Engineer: What is the target, and where does the binder sit?

Analyst: It is an ATP-binding protein from Succinimonas, possibly a single domain of it. The site is mostly helical and mixes hydrophobic side chains with charged ones, chiefly glutamates. All structures and binding effects here are computed, and none is measured.

Engineer: The target sequence is: MITIQIPASMEQILVLRKNISEALPEQYRELTFKAELITEELLTNICKYAKNDTTLKVSFACGMSFIDRHPAFLIELADTGNEHNPFIHLKTSGIEGSIEERSIGGVGLHLVEEMASHFVYSWVDSKNKIQIFLNVE

The starting design, an 81-residue minibinder, is: SELERRLERELQEIARKHPDAPVNEMVDLFRDRFLKLKEKLVEKEGVDAEEFYRAFLRIARRNLRRHLIGKKRRERARRRQ

This is the structural model for those sequences.
Amino acid sequence: MITIQIPASMEQILVLRKNISEALPEQYRELTFKAELITEELLTNICKYAKNDTTLKVSFACGMSFIDRHPAFLIELADTGNEHNPFIHLKTSGIEGSIEERSIGGVGLHLVEEMASHFVYSWVDSKNKIQIFLNVE
Amino acid sequence: SELERRLERELQEIARKHPDAPVNEMVDLFRDRFLKLKEKLVEKEGVDAEEFYRAFLRIARRNLRRHLIGKKRRERARRRQ
């Protein structure tokens, strides 16, 4: 699995989509749409919280892996921002305001949560790390 | 429901512009996820139904269009090889 470093910018989505296309085996090509959608929504969330912080760094990796001995496609995004698990925020959000205002990427992150076969959030080495697993079988 | 029918019409309009793609599978995916998220956010958490619909549709349209455009680019590249 090759890790790349990118700025927190939505312009990078084309680079990430290319990496997914190159890393996903042809026999699992049907997962391309899910993988790209998940990646875009995760990057959108990071860019929202970066708020033009030029010191924030993002790392991306993807490739075949395993979850519970089953093959899965792994998508990993990590950032050097403040510790924040965005999936916990969705569940404890204030009930004031529109869904867009309370959780930018709120519907998008809910969609990621529903589409992932498994996901893990961790705070490690002063980075937020999100790992998304998509079963291939 | 009325929101489900509205969503279906909007997604099918996008699909009509891309007749060669396996759009029905993507539409089915979005419809299925719409129903699950509507239950969770609108029915259980009290999010406004129209605000939820507009937010979901924006995300679905964006991602579907980008995927279909990307698919055409990859197909053109293969034909030139």

One mutant combines Arg33Thr, Lys40Asp, Phe56Asn and Asn63Ala. These binder residues touch, respectively, the target's Leu111, Glu114 and Met115; Glu113; Val107; and Phe33, Leu37 and Glu41. What happens?

Analyst: The combination is predicted to be deleterious, so the start remains the running best. No reliable pose emerges. Reversing the charge in a salt bridge and removing hydrophobic packing could both hurt, but their effects cannot be separated.

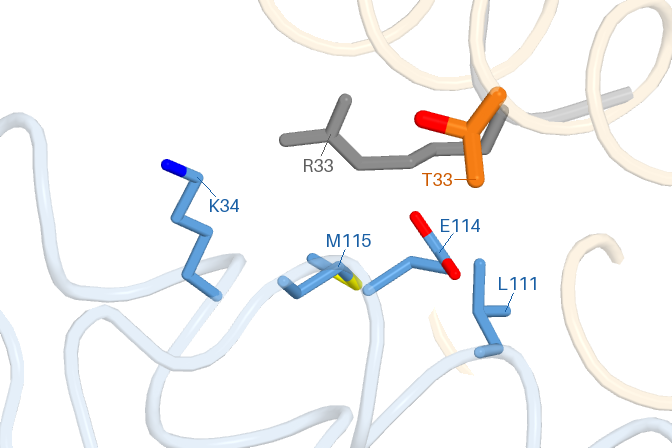
Arg33Thr laid onto the earlier pose, with the old side chain gray, the new one orange, and target Lys34, Leu111, Glu114 and Met115 blue. Throughout, dashed lines are the polar contacts of just the one model drawn; a bond that most other predictions lack is treated as absent in the text.

Engineer: What about Asn63Ser? In binder helix 3, Asn63 touches target Phe33 and Leu37 and hydrogen-bonds to target Glu41.

Analyst: The predicted effect is positive, and this becomes the running best. Serine keeps only the Phe33 contact, while binder His67 gains a hydrogen bond to target Glu36. A smaller side chain may let the helix settle more comfortably.

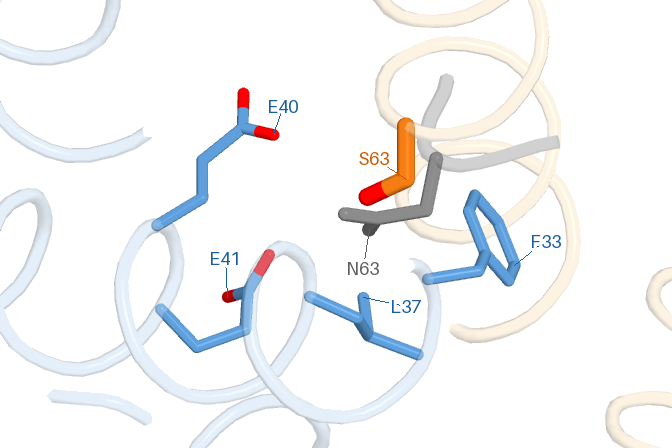
Asn63Ser with target Phe33, Leu37, Glu40 and Glu41.

Engineer: And Leu41Ala, in binder helix 2, where leucine rests against target His110?

Analyst: It is predicted to destabilize the complex greatly and is dropped. The binder has no dependable placement, perhaps because alanine is too short to cover the histidine ring.

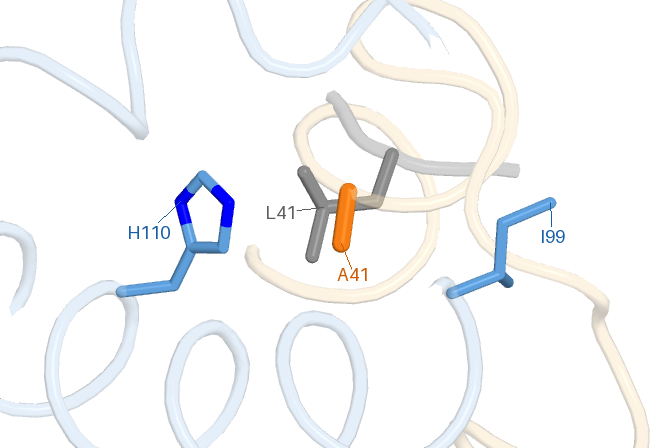
Leu41Ala with target Ile99 and His110.

Engineer: Binder Arg66, in helix 3, forms a salt bridge with target Glu40. What does Arg66Ile do?

Analyst: It is predicted to be neutral, so arginine stays. Isoleucine touches target Arg17 and Glu40, with a backbone hydrogen bond to Arg17, while binder His67 loses target Phe33 and Glu36. The new contacts may offset those lost, including the salt bridge.

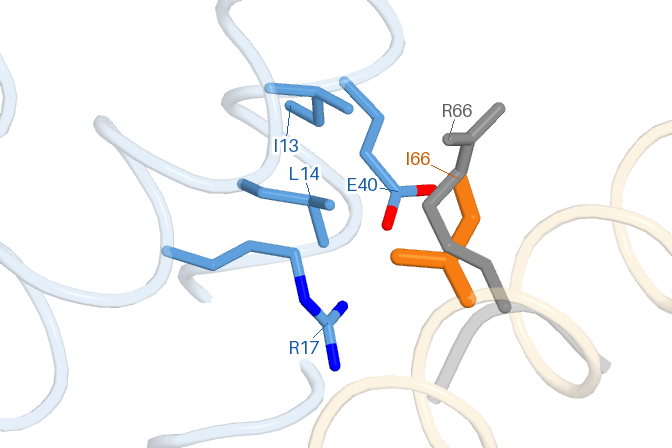
Arg66Ile with target Ile13, Leu14, Arg17 and Glu40.

Engineer: Take Met26Ile, Leu41Tyr, Ser63Met and Arg66Trp together. Binder Met26 and Ser63 touch target Phe33, Leu41 meets target His110, and Arg66 pairs with target Glu40.

Analyst: This is a far poorer predicted binder and is set aside. Its pose is uncertain. Three side chains grow, so crowding is plausible, though no single mutation can be blamed.

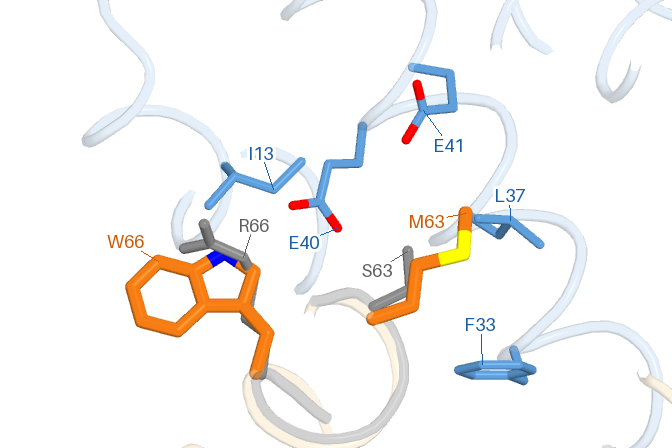
Arg66Trp and Ser63Met laid onto the earlier pose, with target Ile13, Phe33, Leu37, Glu40 and Glu41.

Engineer: How about Asn24Asp, Leu29Gln, Glu51Lys and Ala55Ser? Binder Asn24 has no steady partner, Leu29 contacts target Phe33 and Lys34, Glu51 grazes target Ile99, and Ala55 meets target Val107.

Analyst: The predicted effect is strongly negative, leaving the running best unchanged. There is no trustworthy pose to inspect. Added polarity beside hydrophobic target residues might contribute, but the cause is unresolved.

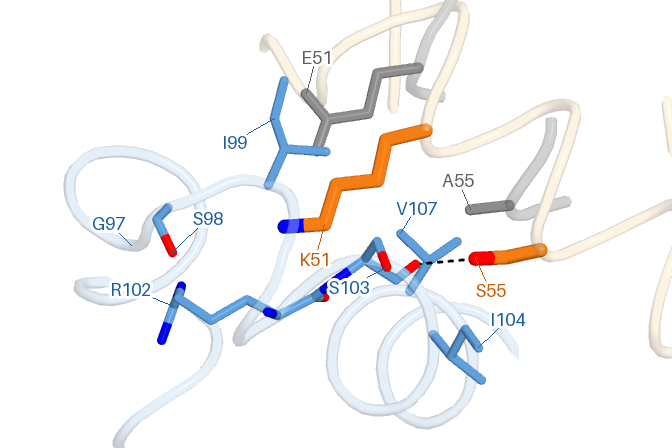
Glu51Lys and Ala55Ser with target Ile99, Ser103, Ile104 and Val107.

Engineer: What if Arg66Glu replaces the binder arginine paired with target Glu40?

Analyst: That is predicted to be deleterious and is not kept. Glutamate touches target Ile13 and Arg17 instead, and binder His67 loses target Phe33. Since isoleucine is tolerated here, repulsion from Glu40 is a likelier reason than the missing salt bridge alone.

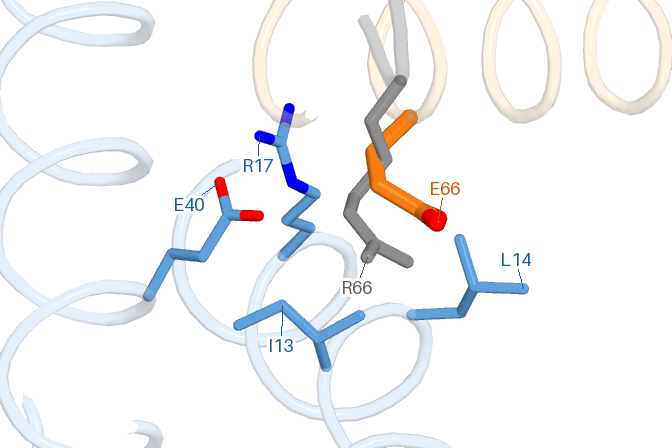
Arg66Glu with target Ile13, Leu14, Arg17 and Glu40.

Engineer: The binder's own Leu37, in helix 2, lies against target His110, Leu111 and Glu114. How does Leu37Lys fare?

Analyst: It is predicted to destabilize the complex severely, so leucine stays. No clear binding mode remains. Burying a charge against Leu111 probably costs more than pairing with Glu114 could return.

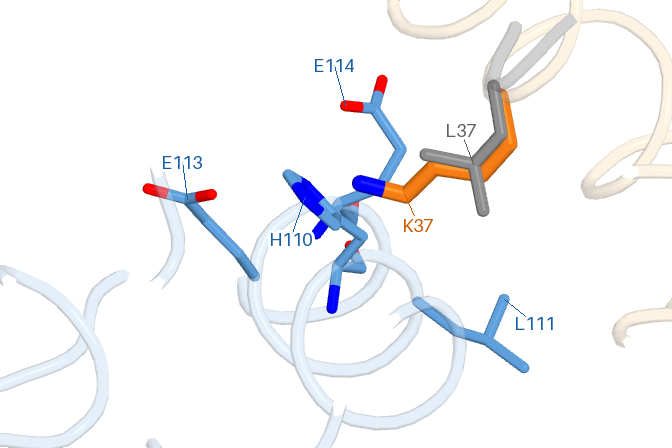
Leu37Lys laid onto the earlier pose, with target His110, Leu111, Glu113 and Glu114.

Engineer: Consider Leu29Arg, Phe30Tyr, Arg66Asp and Arg74His. Binder Leu29 and Phe30 share target Phe33, Arg66 pairs with target Glu40, and Arg74 lies near the like-charged target Arg17.

Analyst: Together they are predicted to be highly deleterious and are discarded. The binder cannot be placed with confidence. Polar groups around Phe33 and an acid facing Glu40 are both possible causes.

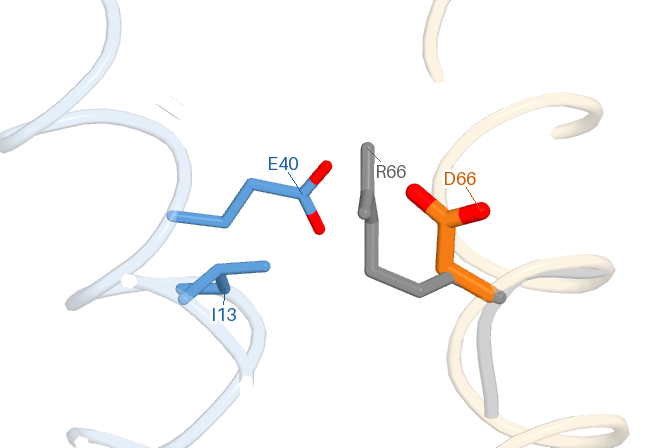
Arg66Asp laid onto the earlier pose, with target Ile13 and Glu40.

Engineer: And Arg33Gln, Leu37Gln, Arg58Phe and Ser63Leu? Binder Arg33 and Leu37 cover target Leu111 and its neighbours, Arg58 has no steady contact, and Ser63 touches target Phe33.

Analyst: The result is a much poorer predicted binder, also discarded. Its pose is unresolved. Less hydrophobic cover over Leu111, or extra bulk at binder position 63, could be responsible.

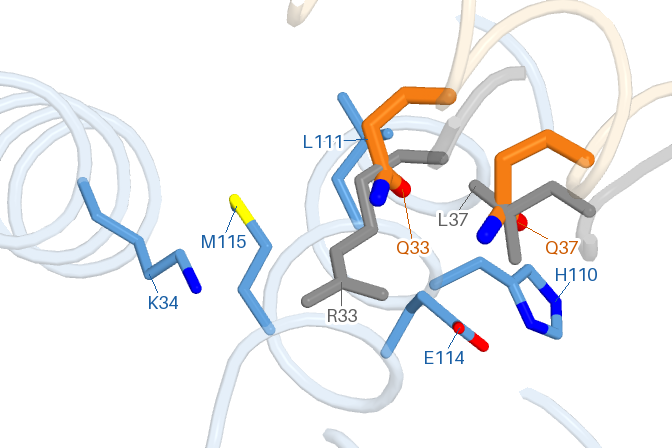
Leu37Gln and Arg33Gln with target Lys34, His110, Leu111, Glu114 and Met115.

Engineer: Binder Phe56, in helix 3, sits against target Val107 and Leu111. What does Phe56Met do?

Analyst: Its predicted effect is large and negative, so phenylalanine stays. No convincing pose is found. Methionine is also hydrophobic, which suggests that the ring's shape and rigidity matter.

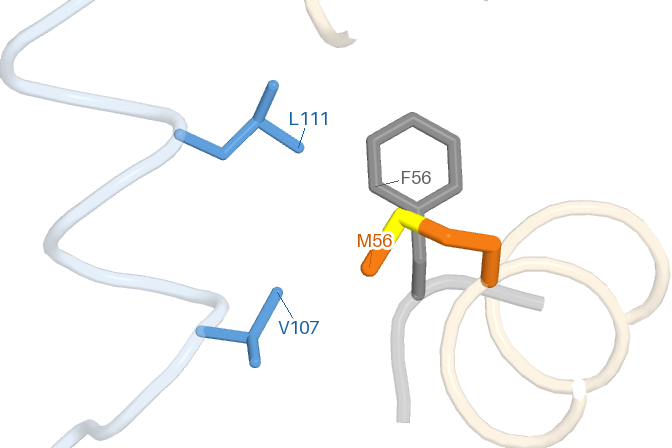
Phe56Met laid onto the earlier pose, with target Val107 and Leu111.

Engineer: What about Arg33Leu? This arginine in binder helix 2 touches target Leu111 and Met115, close to target Lys34.

Analyst: It is predicted to be strongly beneficial and becomes the running best. Leucine contacts target Leu111, Glu114 and Met115. It probably suits this largely hydrophobic patch better while removing the repulsion from Lys34.

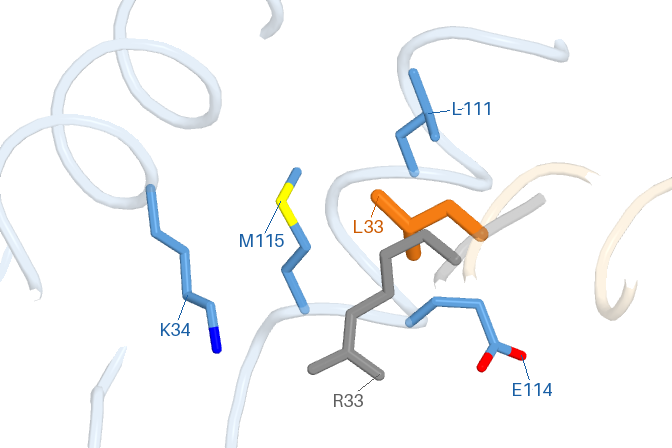
Arg33Leu with target Lys34, Leu111, Glu114 and Met115.

Engineer: Binder Gly70, in helix 3, has no steady target contact. How does Gly70Glu fare?

Analyst: It is predicted to stabilize the complex and is carried forward. Glutamate only brushes target Leu14 and Arg17. Binder Leu29 gains contact with target Lys34, and binder Arg66 loses a backbone hydrogen bond to Arg17. These contacts explain little, but replacing flexible glycine may steady the helix, and the acid may complement Arg17.

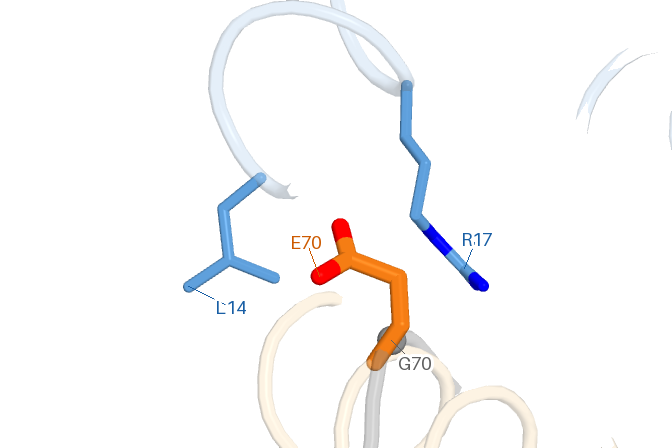
Gly70Glu with target Leu14 and Arg17.

Engineer: Take Leu35Ala, Glu45Asp, Arg58Gly and Lys71Arg. Binder Glu45 grazes target Ser93, and the others have no steady partner.

Analyst: The set is predicted to be neutral and is not adopted. Asp45 touches target Thr92, while binder Ala55 gains target Ile104 and binder Arg66 gains target Arg17. The other mutated positions still lack steady contacts, which may explain why so little changes.

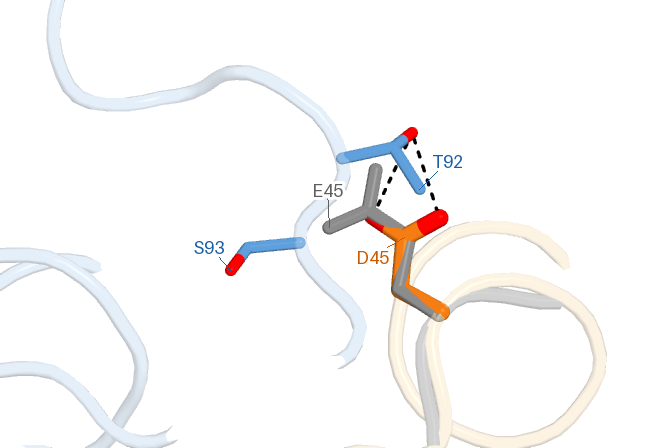
Glu45Asp with target Thr92 and Ser93.

Engineer: What about His18Asn, Leu29Gln, Glu51Lys and Leu64Met? Binder His18 and Leu64 have no steady partner. Leu29 touches target Phe33 and Lys34, and Glu51 now hydrogen-bonds to target Ser103 near target Glu100.

Analyst: This is a better predicted binder, and all four join the running best. Gln29 keeps Phe33, Lys51 meets target Ile104, and the other two stay off the interface. Binder Leu33 gains target Phe33, and binder Arg66 gains target Arg17. Relieving repulsion from Glu100 may help, but no mutation is isolated. Leu29Gln and Glu51Lys also appear in an earlier, far poorer mutant, so the accompanying mutations or the background seem to matter.

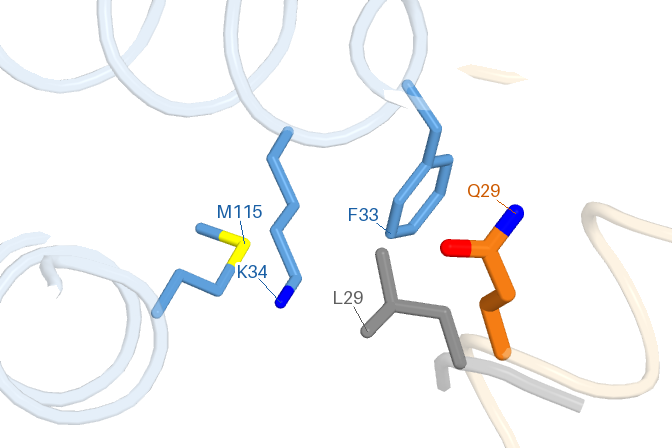
Leu29Gln with target Phe33, Lys34 and Met115.

Engineer: And Phe30Tyr alone? This ring in binder helix 2 rests on target Phe33 and Leu37.

Analyst: The predicted effect is strongly negative, so phenylalanine stays. Tyrosine keeps both contacts, but the pose shifts. Binder Met26, Leu33 and Lys36 lose their packing against target Phe33, Leu111 and Glu114, respectively. New contacts form with target His110 and Glu114, while Lys36 approaches the like-charged target Lys34. The hydroxyl probably fits poorly in this hydrophobic spot.

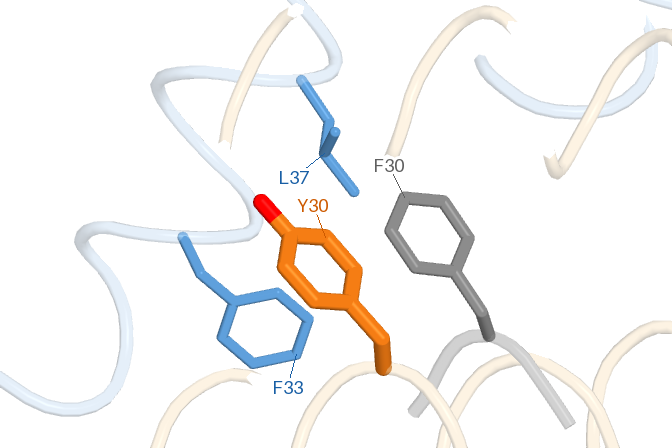
Phe30Tyr with target Phe33 and Leu37.

Engineer: Binder Met26, a helical turn away, also touches target Phe33. What does Met26Phe do?

Analyst: It is predicted to destabilize the complex greatly and is dropped. The new ring still touches Phe33, but binder Leu33 loses that contact, while binder Lys51 gains a salt bridge to target Glu100. A rigid ring may fit less well than flexible methionine, though the contacts hardly explain so large an effect.

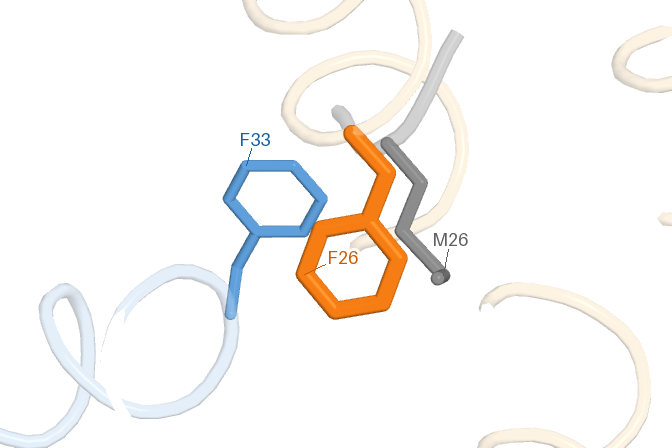
Met26Phe with target Phe33.

Engineer: Consider Met26Ala, Gln29Leu, Lys51Glu and Ala55Val. Binder Met26 and Gln29 touch target Phe33, Lys51 meets target Ile104, and Ala55 meets target Val107.

Analyst: The mutant is predicted to be highly deleterious and is not kept. Ala26 still touches target Phe33, Leu29 adds target Lys34, Glu51 meets target Ile99 and Ser103, and Val55 adds target Ser103 and Ile104. Target Phe33 gains binder Met64 but loses binder Leu33. Contacts remain plentiful and offer no clear explanation. Shortening position 26 or crowding position 55 could contribute.

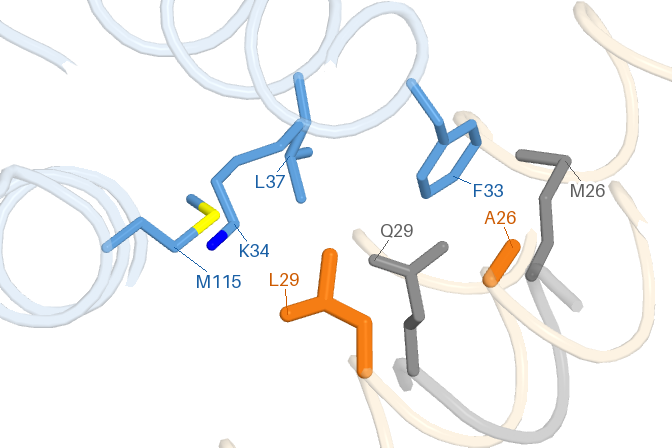
Gln29Leu and Met26Ala with target Phe33, Lys34, Leu37 and Met115.

Engineer: Which design is best overall?

Analyst: The one carrying His18Asn, Leu29Gln, Arg33Leu, Glu51Lys, Asn63Ser, Leu64Met and Gly70Glu. It is a far better predicted binder than the start, with a confidently modelled interface. Its sequence is: SELERRLERELQEIARKNPDAPVNEMVDQFRDLFLKLKEKLVEKEGVDAEKFYRAFLRIARRSMRRHLIEKKRRERARRRQ

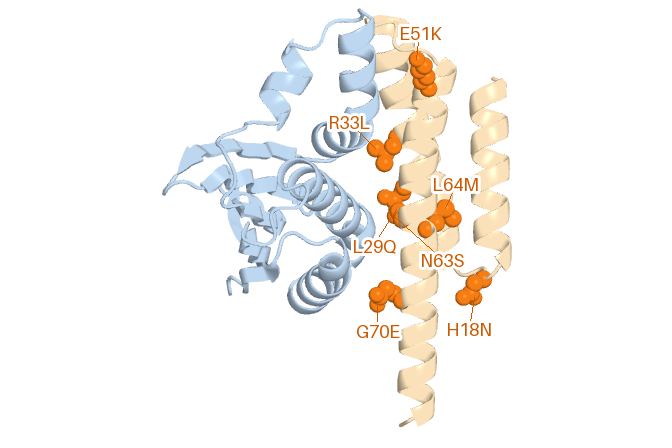
The whole final complex, with the target pale blue, the binder pale orange, and side chains that differ from the start as orange spheres.

Engineer: So what does this target want from a binder?

Analyst: The predictions favor closely fitted hydrophobic cover over two patches. Binder Met26 and Phe30 cover the patch around target Phe33 and Leu37. Binder Leu37, Leu41, Phe52, Ala55, Phe56 and Ile59 cover the one around target Val107, His110 and Leu111. Leucine at binder position 33 links the two and gives the largest predicted gain.

Around that core, binder Lys36 and Lys40 pair with target Glu114 and Glu113, and binder Arg62 and Arg66 face the acidic spot at target Glu40 and Glu41, although isoleucine serves about equally at 66. The predictions also favor a small serine at binder position 63 and glutamate at 70, while Gln29 and Lys51 are supported only as part of a group.

In the binder, they argue against lysine at 37, an acid at 66, shortening Leu41 and removing the ring at 56. Even a hydroxyl added at 30 or a ring at 26 carries a large predicted cost, so shape appears to matter alongside hydrophobicity.